Biochemist: The target is a RuvC-like resolvase, or possibly one domain of it: MVHRRILAIDPGNIESAWVVLDADTRRPLAFAKERNEHLLDIISGTDDGPPADHYAIEMVASYGMPVGAEVFETCVWIGRFQQTIDHWSPSAPCDLVKRQPVRLHHCHSTKAKDSNVTQALVDRFAPGQPNKGKGTKAEPGWFHGFRADVWQAYALGVYIADTTSEETTRP

The starting binder is a nanobody: QLQLVESGGGLVQAGGSMRLSCAASGSISKNLMGWHRQAPGKQRELVAAIFLEFTLYDDSVKGRFTISRDNTKNTVYLQMNSLKVEDTAVYYCARYDFTLSGTDMYWGQGTQVTVSS

A model of the two together, with the target as the first chain:
């Protein structure tokens, strides 16, 4: 049985966090924070095909912080990722999503912090698991190996899975 | 060859308004488009950018400037309100074309905006 996969990206100007998750179970299958050039290679796929059937990228916006070269460079990388997806996976959807809808989805508030989103994910997918759902090396939990911006990439991927499934079940 | 032609610059008093236009020779609907400026003795800096329906603004212009585009006319606009003397600069339109091997960046010739006190 082939499971539909989502590749979600939290972009940066040098490195980006990404997660591939199973769209039905929301289980994280692969993830890292890596150099943007390596993420382009991942998007380009392997002999076994593309990494995903659905792509999502967090779109940058002006949030009251200086919009300098770094923010614009991140926007350039979003464009490069989108072009590479379009080239190698032309029939796969690629959603550009602002931060606020994702926060509203998980936390019912657009003013939620990253830590609130992380806690909402732990409460949903890993209740009772130690170390914020990471488990231990001996008994890895749902979020084993998660760190930093990987949480935000995963939140985006879950948002896509949740909103796509709801649309397909409506009359 | 892609060409970007800016227009609409000139002299304006502080507190005034001005609209810049950037006409492209080809489609811009899938491109990252931006307005940059370079004041005397300073480096060129981003002012605003538009990609699809998403917009970005430098904090110094947020609330005063609005970037927009008309894909049917292949034109990007910068509406500048409540102009300040420090907005004085040459304003450049930029277009980014993304390829598998990198990014091609195109600039217009620039249009001078001078805000007098």
């Amino acid at each position: 049985m082939v499971h539909r996969r989502i590749l979600a990206i939290d972009p940066g100007n040098i490195e980006s966090a990404w997660v591939v998750l199973d769209a039905d179970t929301r289980r994280p299958l692969a993830f890292a924070k890596e150099r943007n050039e390596h993420l382009l290679d991942i998007i380009s796929g392997t002999d076994d095909g593309p990494p995903a059937d659905h792509y999502a990228i967090e779109m940058v916006a002006s949030y009251g912080m200086p919009v300098g070269a770094e923010v614009f460079e991140t926007c350039v990388w979003i464009g490069r990722f989108q072009q590479t997806i379009d080239h190698w996976s032309p029939s796969a959807p690629c959603d550009l999503v602002k931060r606020q809808p994702v926060r509203l989805h998980h936390c019912h508030s657009t003013k939620a912090k990253d830590s609130n989103v992380t806690q909402a994910l732990v409460d949903r997918f890993a209740p009772g698991q130690p170390n914020k759902g990471k488990g231990t090396k001996a008994e890895p939990g749902w979020f084993h190996g998660f760190r930093a911006d990987v949480w935000q990439a995963y939140a985006l991927g879950v948002y896509i899975a949740d909103t796509t499934s709801e649309e397909t079940t409506r009359p | 060859q892609l060409q970007l032609v800016e227009s609409g610059g000139g002299l304006v008093q502080a507190g005034g308004s001005m609209r810049l236009s950037c006409a492209a020779s080809g489609s811009i609907s899938k491109n990252l488009m931006g307005w940059h400026r370079q004041a005397p003795g300073k480096q060129r800096e981003l002012v605003a950018a538009i990609f699809l329906e998403f917009t970005l603004y430098d904090d110094s212009v947020k609330g005063r400037f609005t970037i927009s585009r008309d894909n049917t006319k292949n034109t990007v606009y910068l509406q500048m309100n409540s102009l300040k003397v420090e907005d004085t600069a040459v304003y450049y339109c930029a277009r980014y074309d993304f390829t598998l091997s990198g990014t091609d960046m195109y600039w217009g010739q620039g249009t001078q905006v001078t805000v007098s006190s």

Where do they meet?

Structural biologist: Mainly along a target helix spanning F72 to H87. The binder's L32, L46, A49 and Y96 gather around target F72. CDR3 lies further along the helix, while CDR2 reaches target C75 and nearby M59, V60, L96 and K98. Numbering is sequential along each chain, not an antibody scheme. All structures and binding effects here are predictions, not experimental findings.

Biochemist: The starting nanobody is our working design. Is binding up, down or flat after L56M?

Structural biologist: Flat, in the prediction. This CDR2 leucine touches target V60 and C75; methionine keeps C75 and trades V60 for V71. A similarly sized hydrophobic side chain apparently serves about as well. The working design keeps L56.

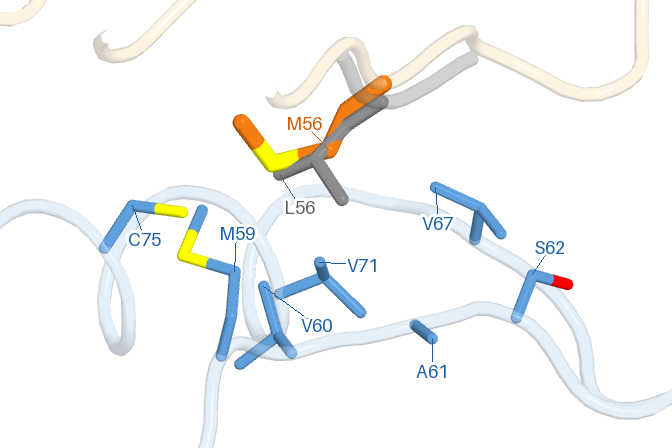
L56M beside target V60, V71 and C75, with the old side chain gray, the new one orange and target residues blue. Each close-up shows one of several predicted models, with close polar atoms joined by dashes; the text follows the consensus of the predictions, so the two can differ.

Biochemist: What is the expected effect of L100Q?

Structural biologist: It is expected to diminish binding. In CDR3, leucine rests against target T84 and H87, whereas glutamine hydrogen-bonds to target S44. Further hydrogen bonds form to target Q83 and R80, but seemingly cannot replace the lost packing.

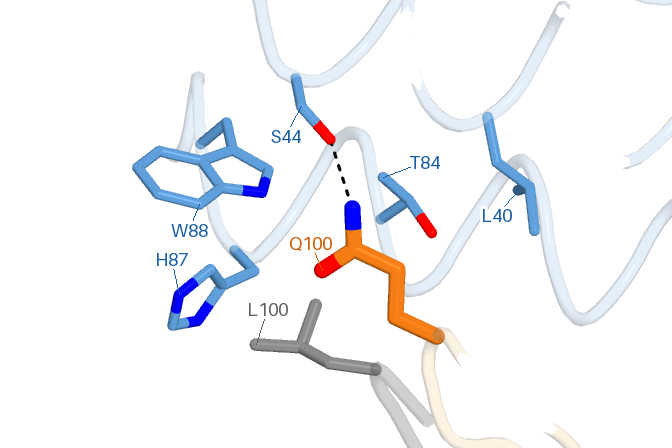
L100Q with target S44, T84 and H87.

Biochemist: After L56E, does the nanobody bind more or less avidly?

Structural biologist: Less avidly, the model suggests. Glutamate touches target V67 instead of V60 and C75. Placing a charge among these nonpolar residues probably costs hydration without offering a partner in return.

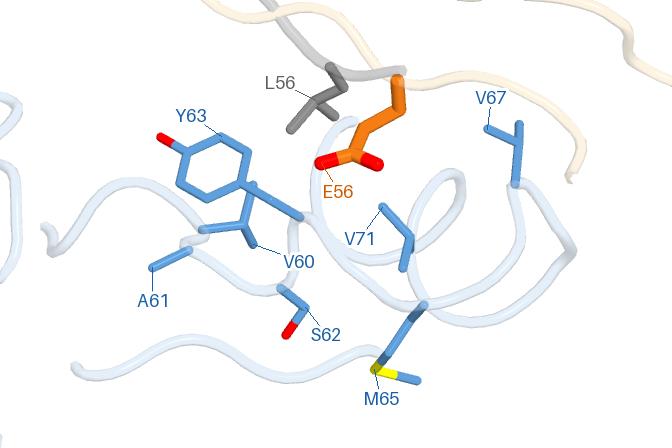
L56E with target V60, V67 and V71.

Biochemist: Characterise the effect of F54I.

Structural biologist: Favourable: predicted binding improves. The CDR2 phenylalanine lies against target M59, L96 and K98. Isoleucine keeps M59 and turns to V60 and C75, while binder Y57 gains contact with target G64. The compact, branched side chain may let the loop settle better. F54I joins the working design.

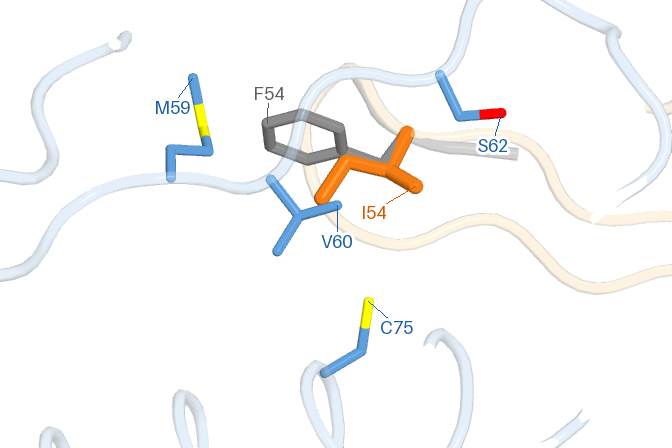
F54I with target M59, V60 and C75, the old binder laid onto the new pose.

Biochemist: Up, down or flat after F51D?

Structural biologist: Sharply down, by prediction. In the working design, this CDR2 ring sits on C75 and I78 of the target helix. With aspartate, the binder cannot be placed reliably, so there are no new contacts to interpret. A short, charged group is presumably a poor match for that hydrophobic patch.

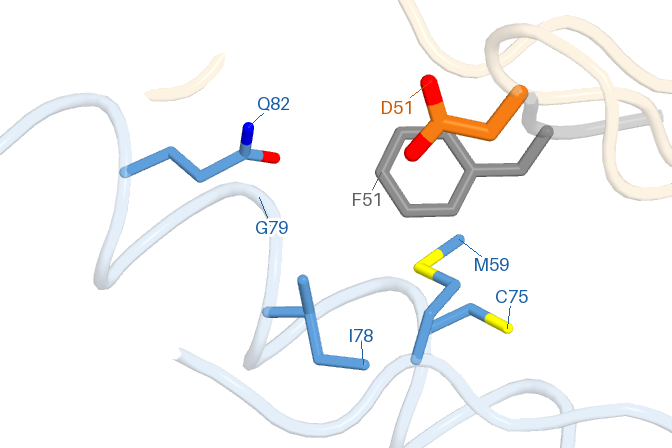
F51D with target M59, C75 and I78.

Biochemist: Briefly, what should F98N do?

Structural biologist: It is expected to weaken binding. The CDR3 phenylalanine covers target V76, G79, R80 and Q83. Asparagine hydrogen-bonds to the G79 backbone but loses V76. Glycine leaves an open spot on a helix surface, which a flat ring probably covers better than a small amide.

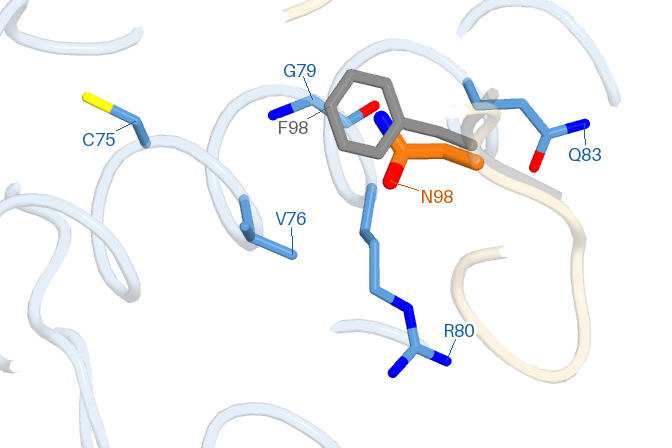
F98N with target V76, G79, R80 and Q83.

Biochemist: Does L100S make binding more or less avid?

Structural biologist: Far less avid, as modelled. Serine gives up leucine's packing on target T84 and H87 and only grazes target L40. The binder shifts, making some new contacts but losing those from CDR2 to target L96, V71 and G64. Leucine may therefore help position the whole nanobody.

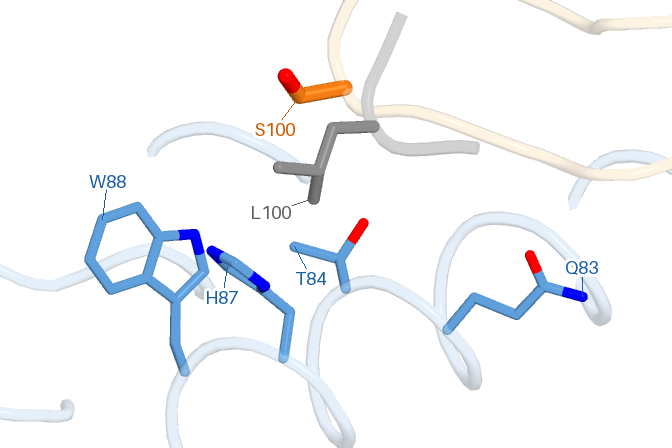
L100S with target Q83, T84, H87 and W88.

Biochemist: How would you characterise F51L?

Structural biologist: Unfavourable: computed binding suffers. Leucine retains target I78 but loses C75, and the salt bridge between binder E53 and target K98 disappears. Hydrophobicity alone seems insufficient here; the breadth of the ring probably matters.

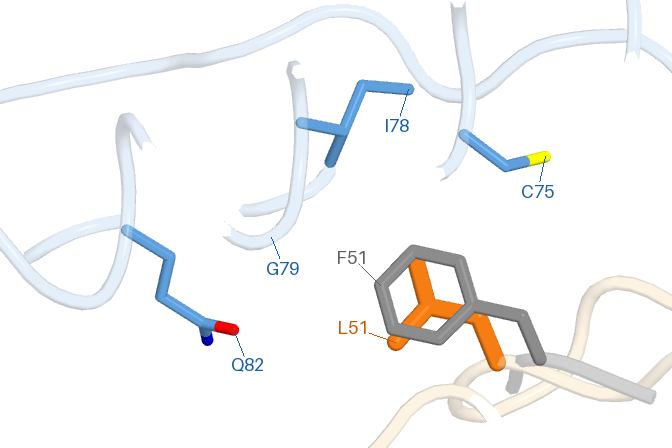
F51L with target C75 and I78.

Biochemist: And binding after F98W: up, down or flat?

Structural biologist: Predicted to be far down. Tryptophan still covers target V76, G79, R80 and Q83, and adds a hydrogen bond to the V76 backbone. Binder Y57 loses target G64, but the contacts do not explain so large a drop. The bigger ring may fit awkwardly.

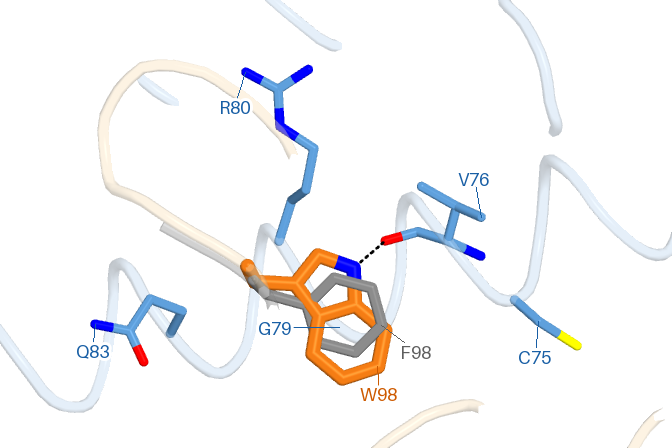
F98W with target V76, G79, R80 and Q83.

Biochemist: What effect is expected from L100P?

Structural biologist: Binding is expected to diminish. Proline keeps target H87 but loses T84, and the binder moves, separating its L46 from target F72 and its L52 from target L96. As with serine, shorter reach may be responsible, and proline also constrains the backbone.

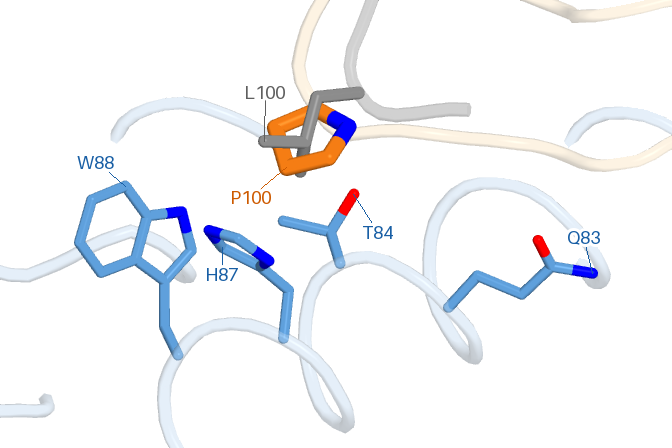
L100P with target T84 and H87.

Biochemist: More or less avid with L52Y?

Structural biologist: More avid, according to the prediction. Tyrosine preserves this CDR2 leucine's contacts with target M59 and L96, and both packs against and hydrogen-bonds to target Q82. Binder F51 also picks up target M59. The likely advantage is a polar contact added without sacrificing nonpolar packing. The working design now carries F54I and L52Y.

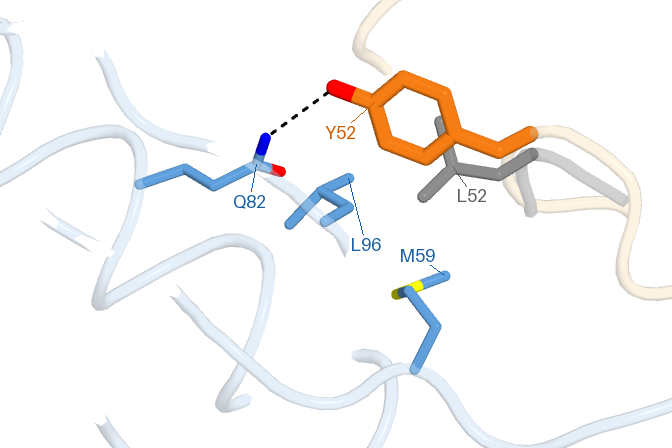
L52Y with target M59, Q82 and L96.

Biochemist: Characterise the trial of T103V.

Structural biologist: Neutral: modelled binding is essentially unaltered. The CDR3 threonine only brushes target V76 and R80. Valine, similar in shape but nonpolar, rests against R80, a contact that apparently adds little. T103 stays.

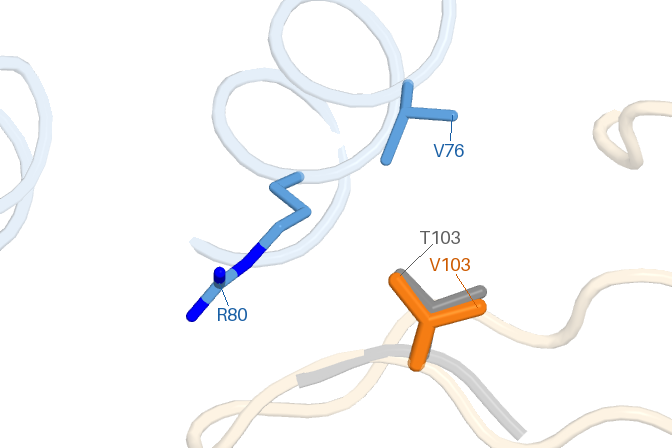
T103V with target V76 and R80.

Biochemist: With Y52 now beside it, does F51L send binding up, down or leave it flat?

Structural biologist: Down again, in the model. Phenylalanine touches target M59, C75 and I78. Leucine keeps C75 and I78, but both it and binder Y52 lose M59. A new salt bridge from binder K30 to target D86 does not appear to compensate. In both backgrounds, leucine covers less of the patch.

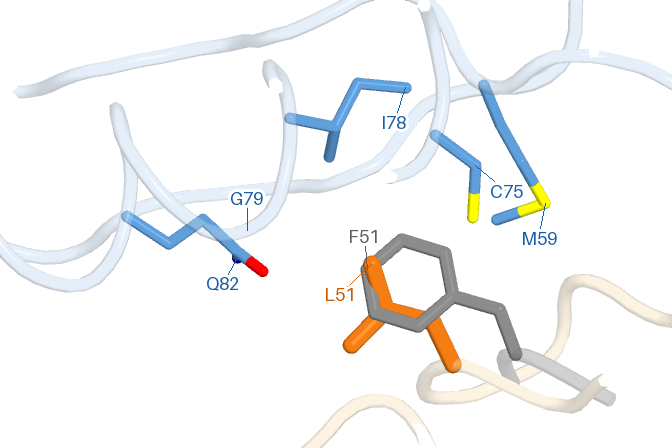
F51L with target M59, C75 and I78.

Biochemist: In short, what is expected of L56S?

Structural biologist: It is expected to reduce binding. In the working design, leucine now nestles against target V67, V71 and F72, whereas serine scarcely reaches target G68. Binder Y52 also loses its packing on target Q82. Taken with methionine and glutamate, this suggests that the position needs nonpolar bulk.

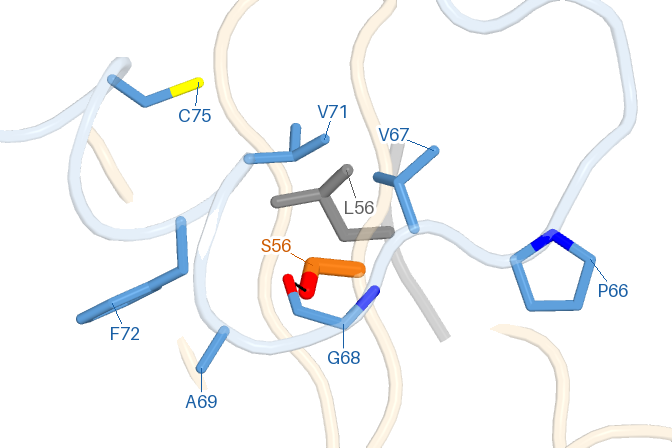
L56S with target V67, G68, V71 and F72.

Biochemist: After F51V, is the target bound more or less avidly?

Structural biologist: Much less avidly, the prediction says. Phenylalanine spans target M59, C75 and I78, but the valine variant has no dependable placement from which to read contacts. Valine is smaller still than leucine and probably cannot bridge that surface.

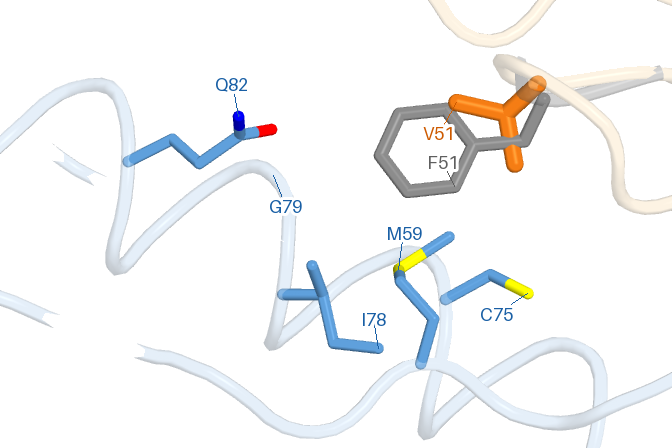
F51V with target M59, C75 and I78, the variant laid onto the earlier design's pose.

Biochemist: Characterise the effect of D58M.

Structural biologist: Neutral: predicted binding is about the same. This CDR2 aspartate only skims target V67, and methionine finds no lasting contact. The side chain seems too peripheral for the change to matter, and D58 stays.

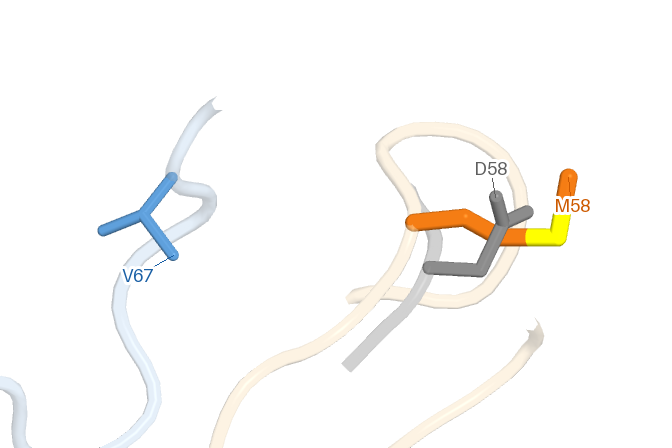
D58M with target V67.

Biochemist: Which design comes out best overall?

Structural biologist: The one carrying F54I and L52Y. It is predicted to bind far better than the start, although confidence in its modelled interface is only moderate. Its sequence is: QLQLVESGGGLVQAGGSMRLSCAASGSISKNLMGWHRQAPGKQRELVAAIFYEITLYDDSVKGRFTISRDNTKNTVYLQMNSLKVEDTAVYYCARYDFTLSGTDMYWGQGTQVTVSS

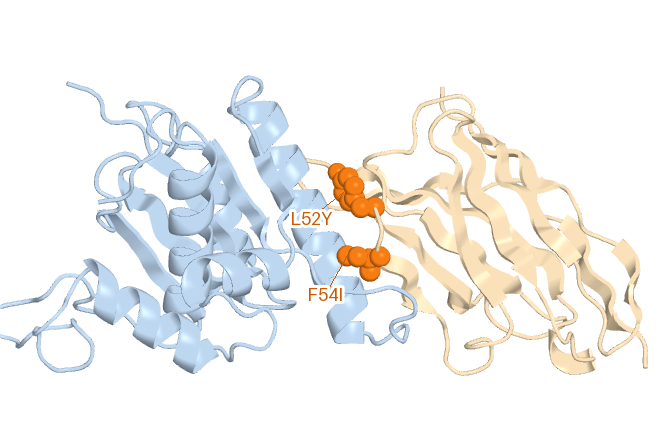
The final complex, with the target pale blue, the binder pale orange and the side chains from L52Y and F54I as orange spheres.

Biochemist: What does this target want from a binder?

Structural biologist: The predictions favour well-sized hydrophobic side chains along its helix. Binder position 51 prefers phenylalanine over target M59, C75 and I78. Position 98 also prefers phenylalanine, over target G79, and position 100 prefers leucine against target T84 and H87. Binder L32, L46, A49 and Y96 surround target F72, though no trial tests them.

Elsewhere in CDR2, the predictions favour isoleucine at 54 against target M59 and V60, leucine or methionine at 56, and tyrosine at 52 to reach target Q82. Binder T55 and Y57 make backbone hydrogen bonds to the target loop from G64 to V67, and binder E53 pairs with target K98. The edits at 58 and 103 make little difference.

They argue against shrinking F51, putting an acidic residue at 51 or 56, enlarging F98 to tryptophan, or placing proline at 100. They also disfavour polar replacements at 56, 98 and 100: on this surface, a new hydrogen bond seems worthwhile only when the side chain still fits and keeps its packing.